# Mutations in a helical minibinder modelled against a Fusarium fucose-specific lectin

The starting design was a 73-residue minibinder that laid two helices against its target, a fucose-specific lectin from Fusarium.

Target sequence: MVSEPTRNIAAVESGGKSYVFYINSDHKLCYLLSPTGQNTNDFDQQTIKVPDINLKVKCGSEQIAAIAWEGKGGKEIRVYCVLEDKADPEKRGYVQEICFSSSNANGWELGLLGYAAPRPYVAEGVSLSASVQALPDRAEIKLFAFEKGKDGVKKVKLYSYSYTVQDWVSKTVSGKVVAW

Starting binder sequence: SKAKEELKEYEQTEARNKEEIANMKKRIEEYEDNGSSPDELVKTQESYKELKEYQKKNLKALFKFYDEELKKQ

Modelled complex:
Amino acid sequence: MVSEPTRNIAAVESGGKSYVFYINSDHKLCYLLSPTGQNTNDFDQQTIKVPDINLKVKCGSEQIAAIAWEGKGGKEIRVYCVLEDKADPEKRGYVQEICFSSSNANGWELGLLGYAAPRPYVAEGVSLSASVQALPDRAEIKLFAFEKGKDGVKKVKLYSYSYTVQDWVSKTVSGKVVAW
Amino acid sequence: SKAKEELKEYEQTEARNKEEIANMKKRIEEYEDNGSSPDELVKTQESYKELKEYQKKNLKALFKFYDEELKKQ
């Protein structure tokens, strides 16, 4: 049986605009952008550009998630995708966060999730899911991903930002595995 | 070649950074659990922040080397 590739999109509303994030056939992280309050069927395509690097999603990955909220300095958007760890002997995929803040004149930038140990390696071909709770002085972000367990059992990992550590932390979501 | 040797140095630096970051992260978490001196915790958090900035710069260099390698193929 030939496995069909999974096509994923992730959508957010931010600053009166609709964003639809996706990965194109060249493994670039892209989005469609439409102003809310105009013709909602008209979308302009953009490619996410991070200064000083050529950002390339891991070949074959369509794993993507996105969140948005209003922060102190305005619009905040986070996109999560899977990059290849080329220094890893197994060339494993890991989740990389890409950040946009309207207070940052440089546009999109690498977020802290993805670089620093431990690297958030994820299982191939499964979903990413993210949520955000905006609070007056911070955003509480949760990223859920699947990690391939050594006994063949996939485990759900929860990544969240810790103000004490000033970095992302993770834990395995406890509870019974229903199915994988 | 000189480019391959430089890439290897960046990869070795990344490996060291990952280990140091994991160790320092654990130390910060231990301060939380044990109620350590506030001054020591703040100092460790500042050192951790500096290490993360250094790691980010090293990773961007790695991205550039890998991108240049692809263009040569």

Binder helix 1 ran from target A87 past R119 to the segment spanning T164 to V169. Helix 2 returned from that segment across target Y115 and E109, placing binder F63 against target I53, L83 and L110.

All structures and effects on binding were computed, not measured. Each mutant was compared with its parent, the best design up to that point. All mutations were in the binder.

## D67→F

D67→F was strongly disfavored by the calculation. In the parent, this helix 2 aspartate had hydrogen-bonded to target N54. Phenylalanine could not supply that bond and added bulk beside a polar loop, either of which may have mattered. The mutant could not be placed reliably, so its contacts were unknown, and D67 was retained.

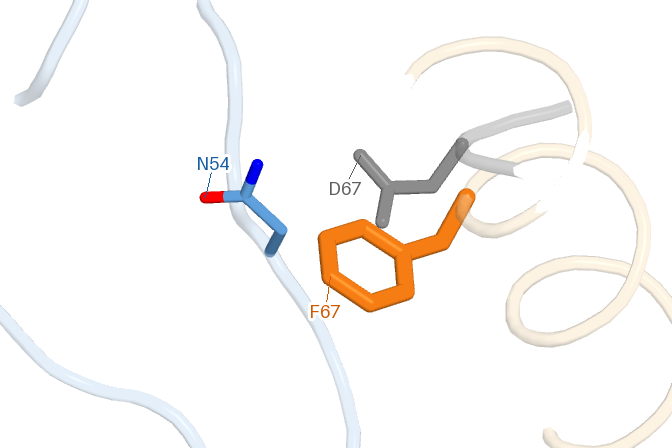
D67→F beside target N54, with the old side chain in gray, the new one in orange and target residues in blue. Dashes in these pictures mark polar contacts in a single prediction; only those that persist from model to model count as bonds in the text.

## E11→R

E11→R scored far below the parent. The helix 1 glutamate had rested against target A87, whereas the arginine mutant gave no trustworthy model of the complex. Charge reversal or extra length may have been responsible, although the original contact alone did not explain so large an effect. E11 stayed.

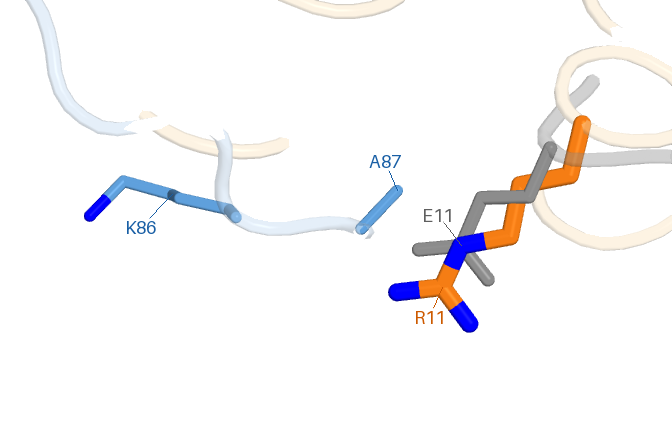
E11→R with target K86 and A87.

## E14→F

The calculation favored E14→F, which became the parent. On helix 1, a salt bridge to target R119 gave way to a phenyl ring lying against the same arginine. Aromatic rings pair well with guanidinium groups, and this may have been worth more than an exposed ion pair. Elsewhere, binder K52 traded its bonds to target Y115 and D167 for one to the Q166 backbone.

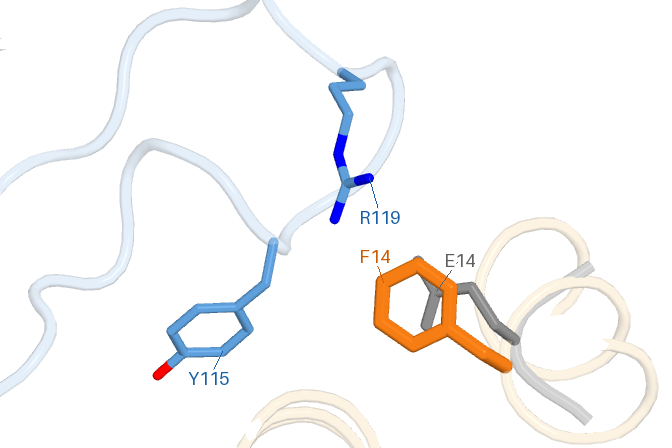
E14→F with target Y115 and R119.

## L70→E

L70→E scored above the parent and was carried forward. The leucine, near the end of helix 2, had made no persistent contact with the lectin. Glutamate formed a salt bridge with target K56, apparently extending the interface through a complementary charge at its edge.

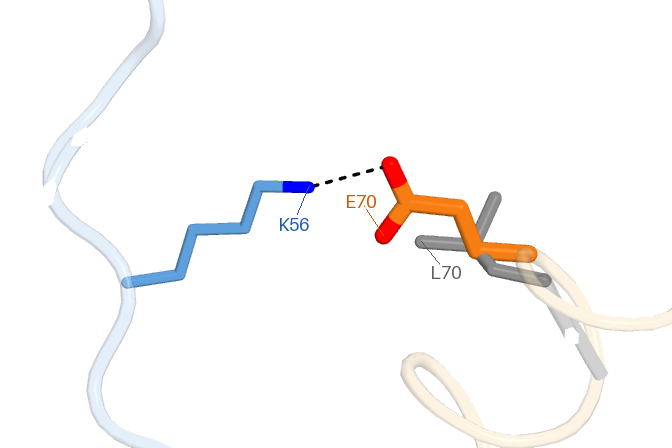
L70→E with target K56.

## K18→M

K18→M was favored and adopted. The helix 1 lysine had held its positive charge near that of target R119. Methionine instead nestled against target Y115, A116, A117 and R119. The gain plausibly came from removing repulsion while fitting a flexible, nonpolar chain to this loop.

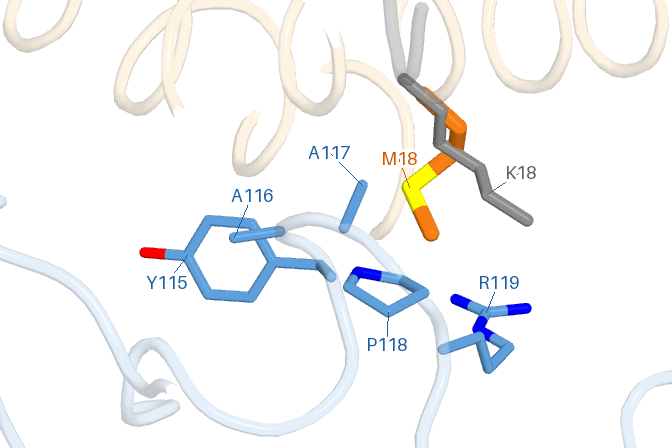
K18→M with the target loop from Y115 to R119.

## T13→A/I21→Q/Q45→R/K52→Q

The mutant T13→A/I21→Q/Q45→R/K52→Q scored above the parent and replaced it. On helix 1, I21 had touched target A117, whereas Q21 hydrogen-bonded to the backbone of target Y115 and A117 and contacted A116. On helix 2, Q52 preserved the lysine's contacts with target L112 and Q166 and added a hydrogen bond to D167.

R45 kept the bond to the target T164 backbone, and position 13 remained off the interface. Binder K25 also gained a salt bridge with target D167. The glutamine amides seemed well suited to these polar groups, but no single mutation could be credited.

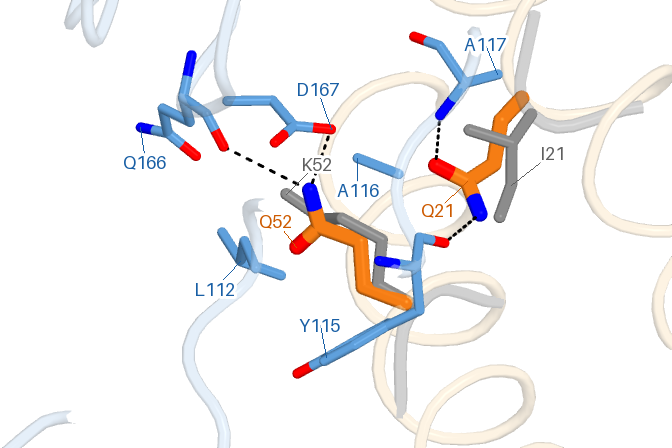
K52→Q and I21→Q with target L112, Y115, A116, A117, Q166 and D167.

## M18→K

The reversion M18→K was disfavored. Methionine had spanned target Y115, A116, A117 and R119, but lysine only grazed A117, and binder Q21 lost its contact with target A116. This supported the inference that the loop preferred an uncharged partner, and M18 was kept.

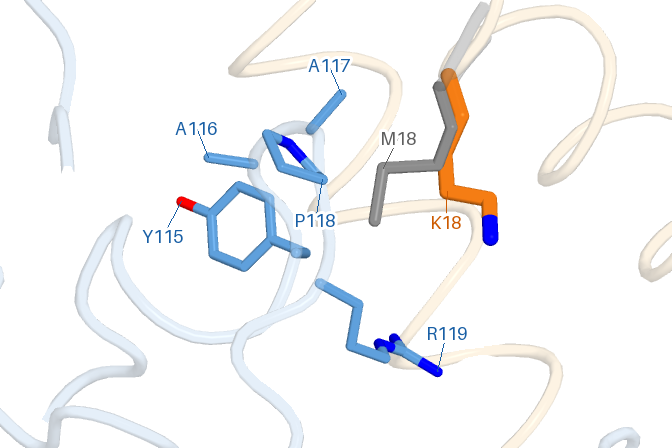
M18→K with target residues Y115 to R119.

## A3→G/K56→L

A3→G/K56→L scored about level with the parent and was not adopted. Position 3 lay away from the lectin. On helix 2, leucine touched target L110 and Y115 as binder K56 had, suggesting that the lysine's hydrocarbon stem supplied those contacts. Binder K60 lost its bonds to target P51 and E109, while small packing gains appeared elsewhere.

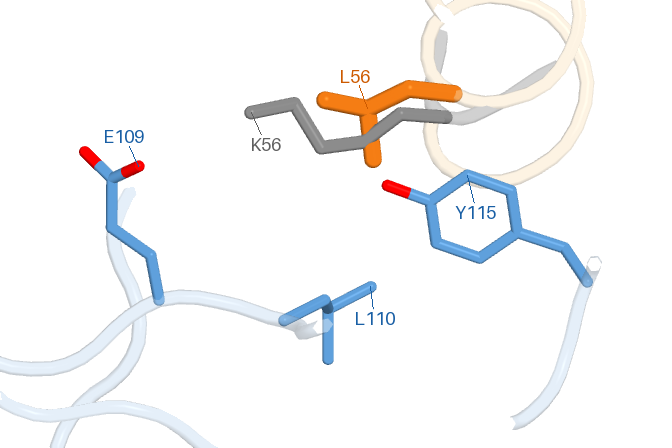
K56→L with target E109, L110 and Y115.

## K60→P

The calculation strongly disfavored K60→P, so K60 remained. This helix 2 lysine had formed a salt bridge with target E109, hydrogen-bonded to the P51 backbone and lain against I53 and L110. Proline touched only target D52 and I53, and binder Q21 also lost its bond to target Y115. Because the preceding mutant had lost the same K60 bonds without a net penalty, distortion of the helix by proline was a likely contributor.

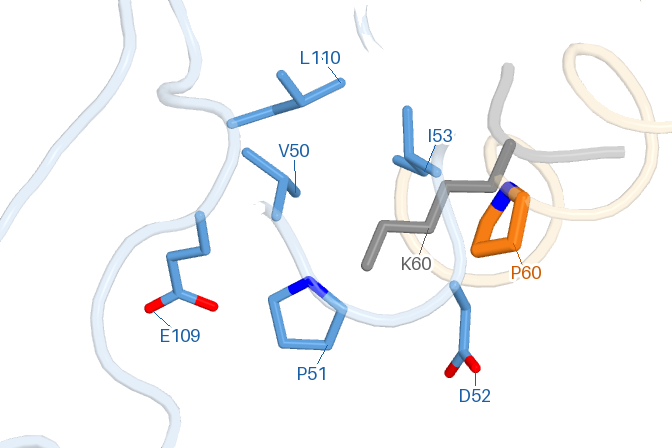
K60→P with target V50, P51, D52, I53, E109 and L110.

## Y48→N/L59→V

Y48→N/L59→V was favored and became the parent. Both helix 2 side chains shrank. N48 preserved the tyrosine's hydrogen bond to target D167 without its packing. Whereas L59 had pressed against target Y115, V59 only brushed L110, Y115 and R119. Binder Q21 gained contact with target A117, but other packing was lost. The contacts did not readily explain the improvement, and neither mutation was tested alone.

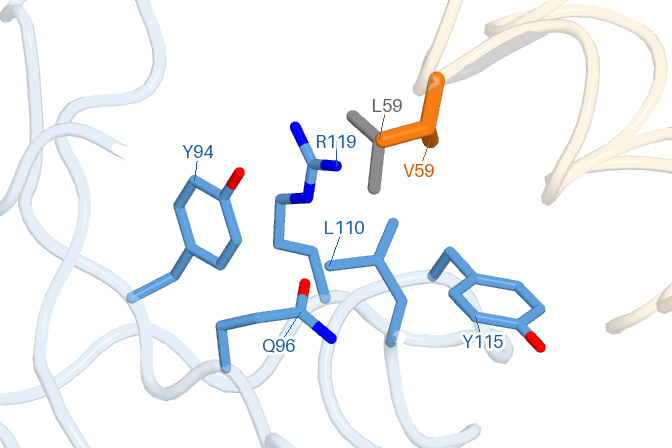
L59→V with target Y94, Q96, L110, Y115 and R119.

## E11→I/Q52→M

E11→I/Q52→M scored below the parent and was discarded. Isoleucine touched target A87 as glutamate had. Methionine stayed against target L112 and D167 but could not reproduce the glutamine's hydrogen bond to the carboxylate. Binder Q21 gained a bond to target D167 and lost its bond to the Y115 backbone. A poorer polar network was a possible cause, although a cost at position 11 could not be excluded.

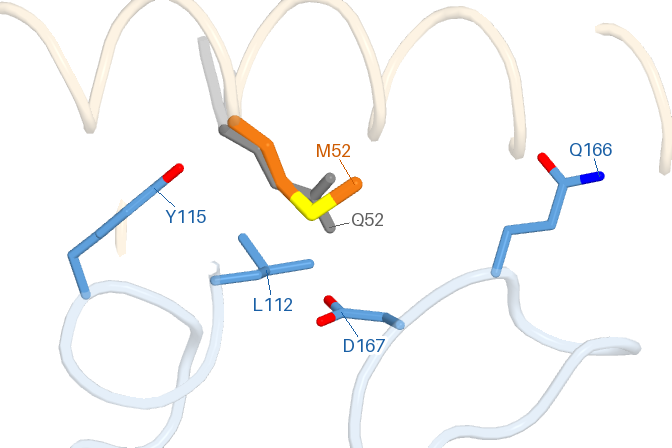
Q52→M with target L112, Y115, Q166 and D167.

## M18→V

M18→V was disfavored, leaving methionine in place. Of the loop residues that methionine had covered, the short, branched valine reached only target A117. Binder Q21 also lost its hold on target A116 and A117. Taken with the lysine results, this suggested that position 18 needed length as well as nonpolar character.

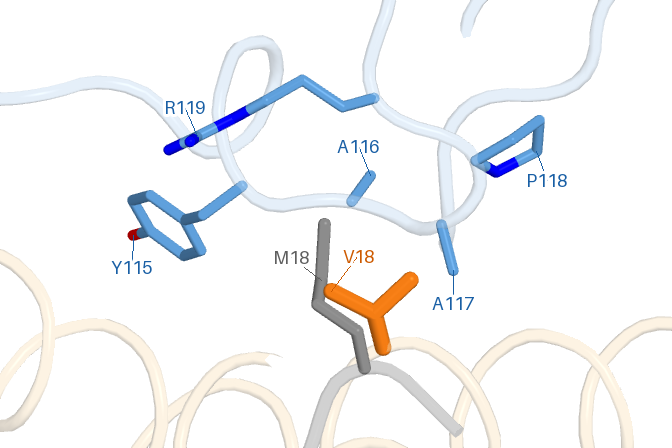
M18→V with the target loop from Y115 to R119.

## M18→V/E29→W/K64→S/Y66→D

M18→V/E29→W/K64→S/Y66→D scored far below the parent and was dropped. V18 again reached only target A117, and binder Q21 lost its backbone bonds to that loop. On helix 2, S64 gave up the lysine's contact with target D52.

New contacts did not compensate. W29, on helix 1, lay against target V165 and V169, where glutamate had only skimmed V169. D66 added a salt bridge to target K86, which the tyrosine had simply touched. The decline exceeded that of M18→V alone, implying a further cost among the other mutations.

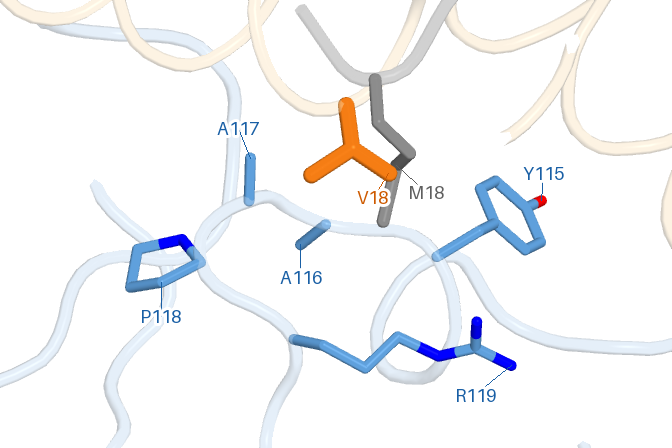
M18→V, as part of the combined mutant, with target residues Y115 to R119.

## E32→D

The calculation was essentially indifferent to E32→D, and E32 was retained. Both acidic side chains touched target T164 from helix 1, so the shorter reach of aspartate appeared to matter little.

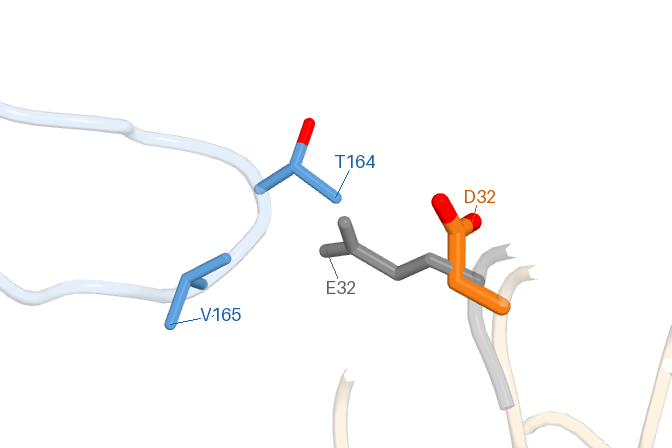
E32→D with target T164 and V165.

## F14→Y/R45→Q

F14→Y/R45→Q scored below the parent and was not kept. Tyrosine preserved the ring contact with target R119, added a hydrogen bond to it and touched Y115. Q45 met target T164 and Q166 just as arginine had. However, binder Q21 lost its bonds to the backbone of target Y115 and A117, which may have outweighed the gains. Which mutation caused this was unresolved.

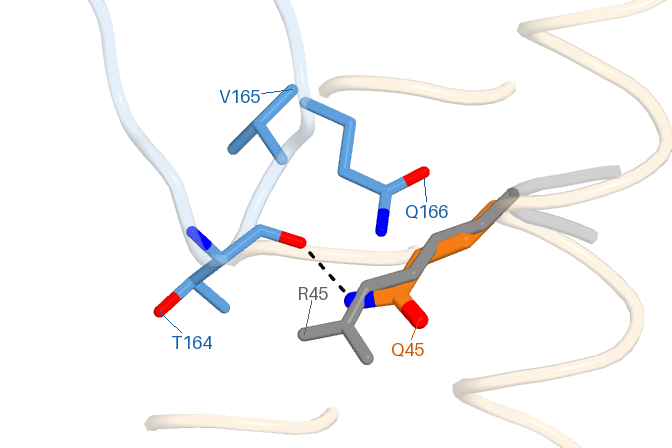
R45→Q with target T164, V165 and Q166.

## Final design

The best design carried T13→A/E14→F/K18→M/I21→Q/Q45→R/Y48→N/K52→Q/L59→V/L70→E. It scored far above the starting design, and its interface was predicted with confidence.

Final binder sequence: SKAKEELKEYEQAFARNMEEQANMKKRIEEYEDNGSSPDELVKTRESNKELQEYQKKNVKALFKFYDEEEKKQ

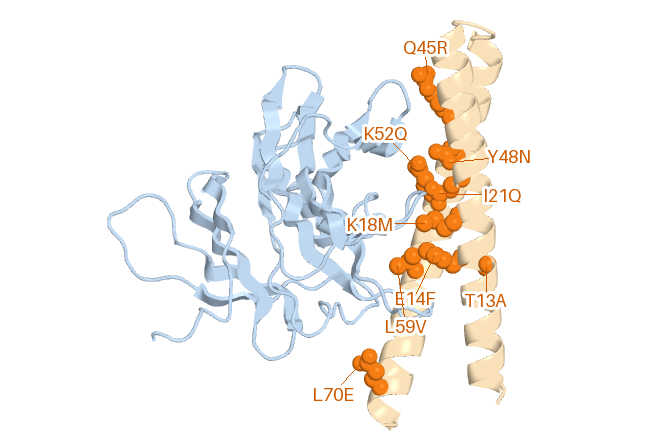
The final complex, with the target in pale blue, the binder in pale orange and side chains that differ from the start as orange spheres.

## What the predictions favored against this lectin

At the target loop from Y115 to R119, the predictions favored an aromatic ring at binder position 14 and a long, uncharged chain at 18. Glutamine at 21 bonded to the loop's backbone, and several disfavored mutants lost some or all of that bonding. Near target T164 and D167, the best design used hydrogen-bond donors at binder positions 45, 48 and 52, although their separate contributions were not established.

Further along helix 2, the favored arrangement paired binder K60 with target E109, D67 with target N54, and E70 with target K56 and K86. Binder F63 covered the hydrophobic patch of target I53, L83 and L110 but was never varied. Binder positions 32 and 56 appeared more tolerant.

The predictions argued against lysine or valine at 18, and most strongly against arginine at 11, proline at 60 and phenylalanine at 67. Added contacts did not ensure better predicted binding when the fit to the Y115 to R119 loop deteriorated.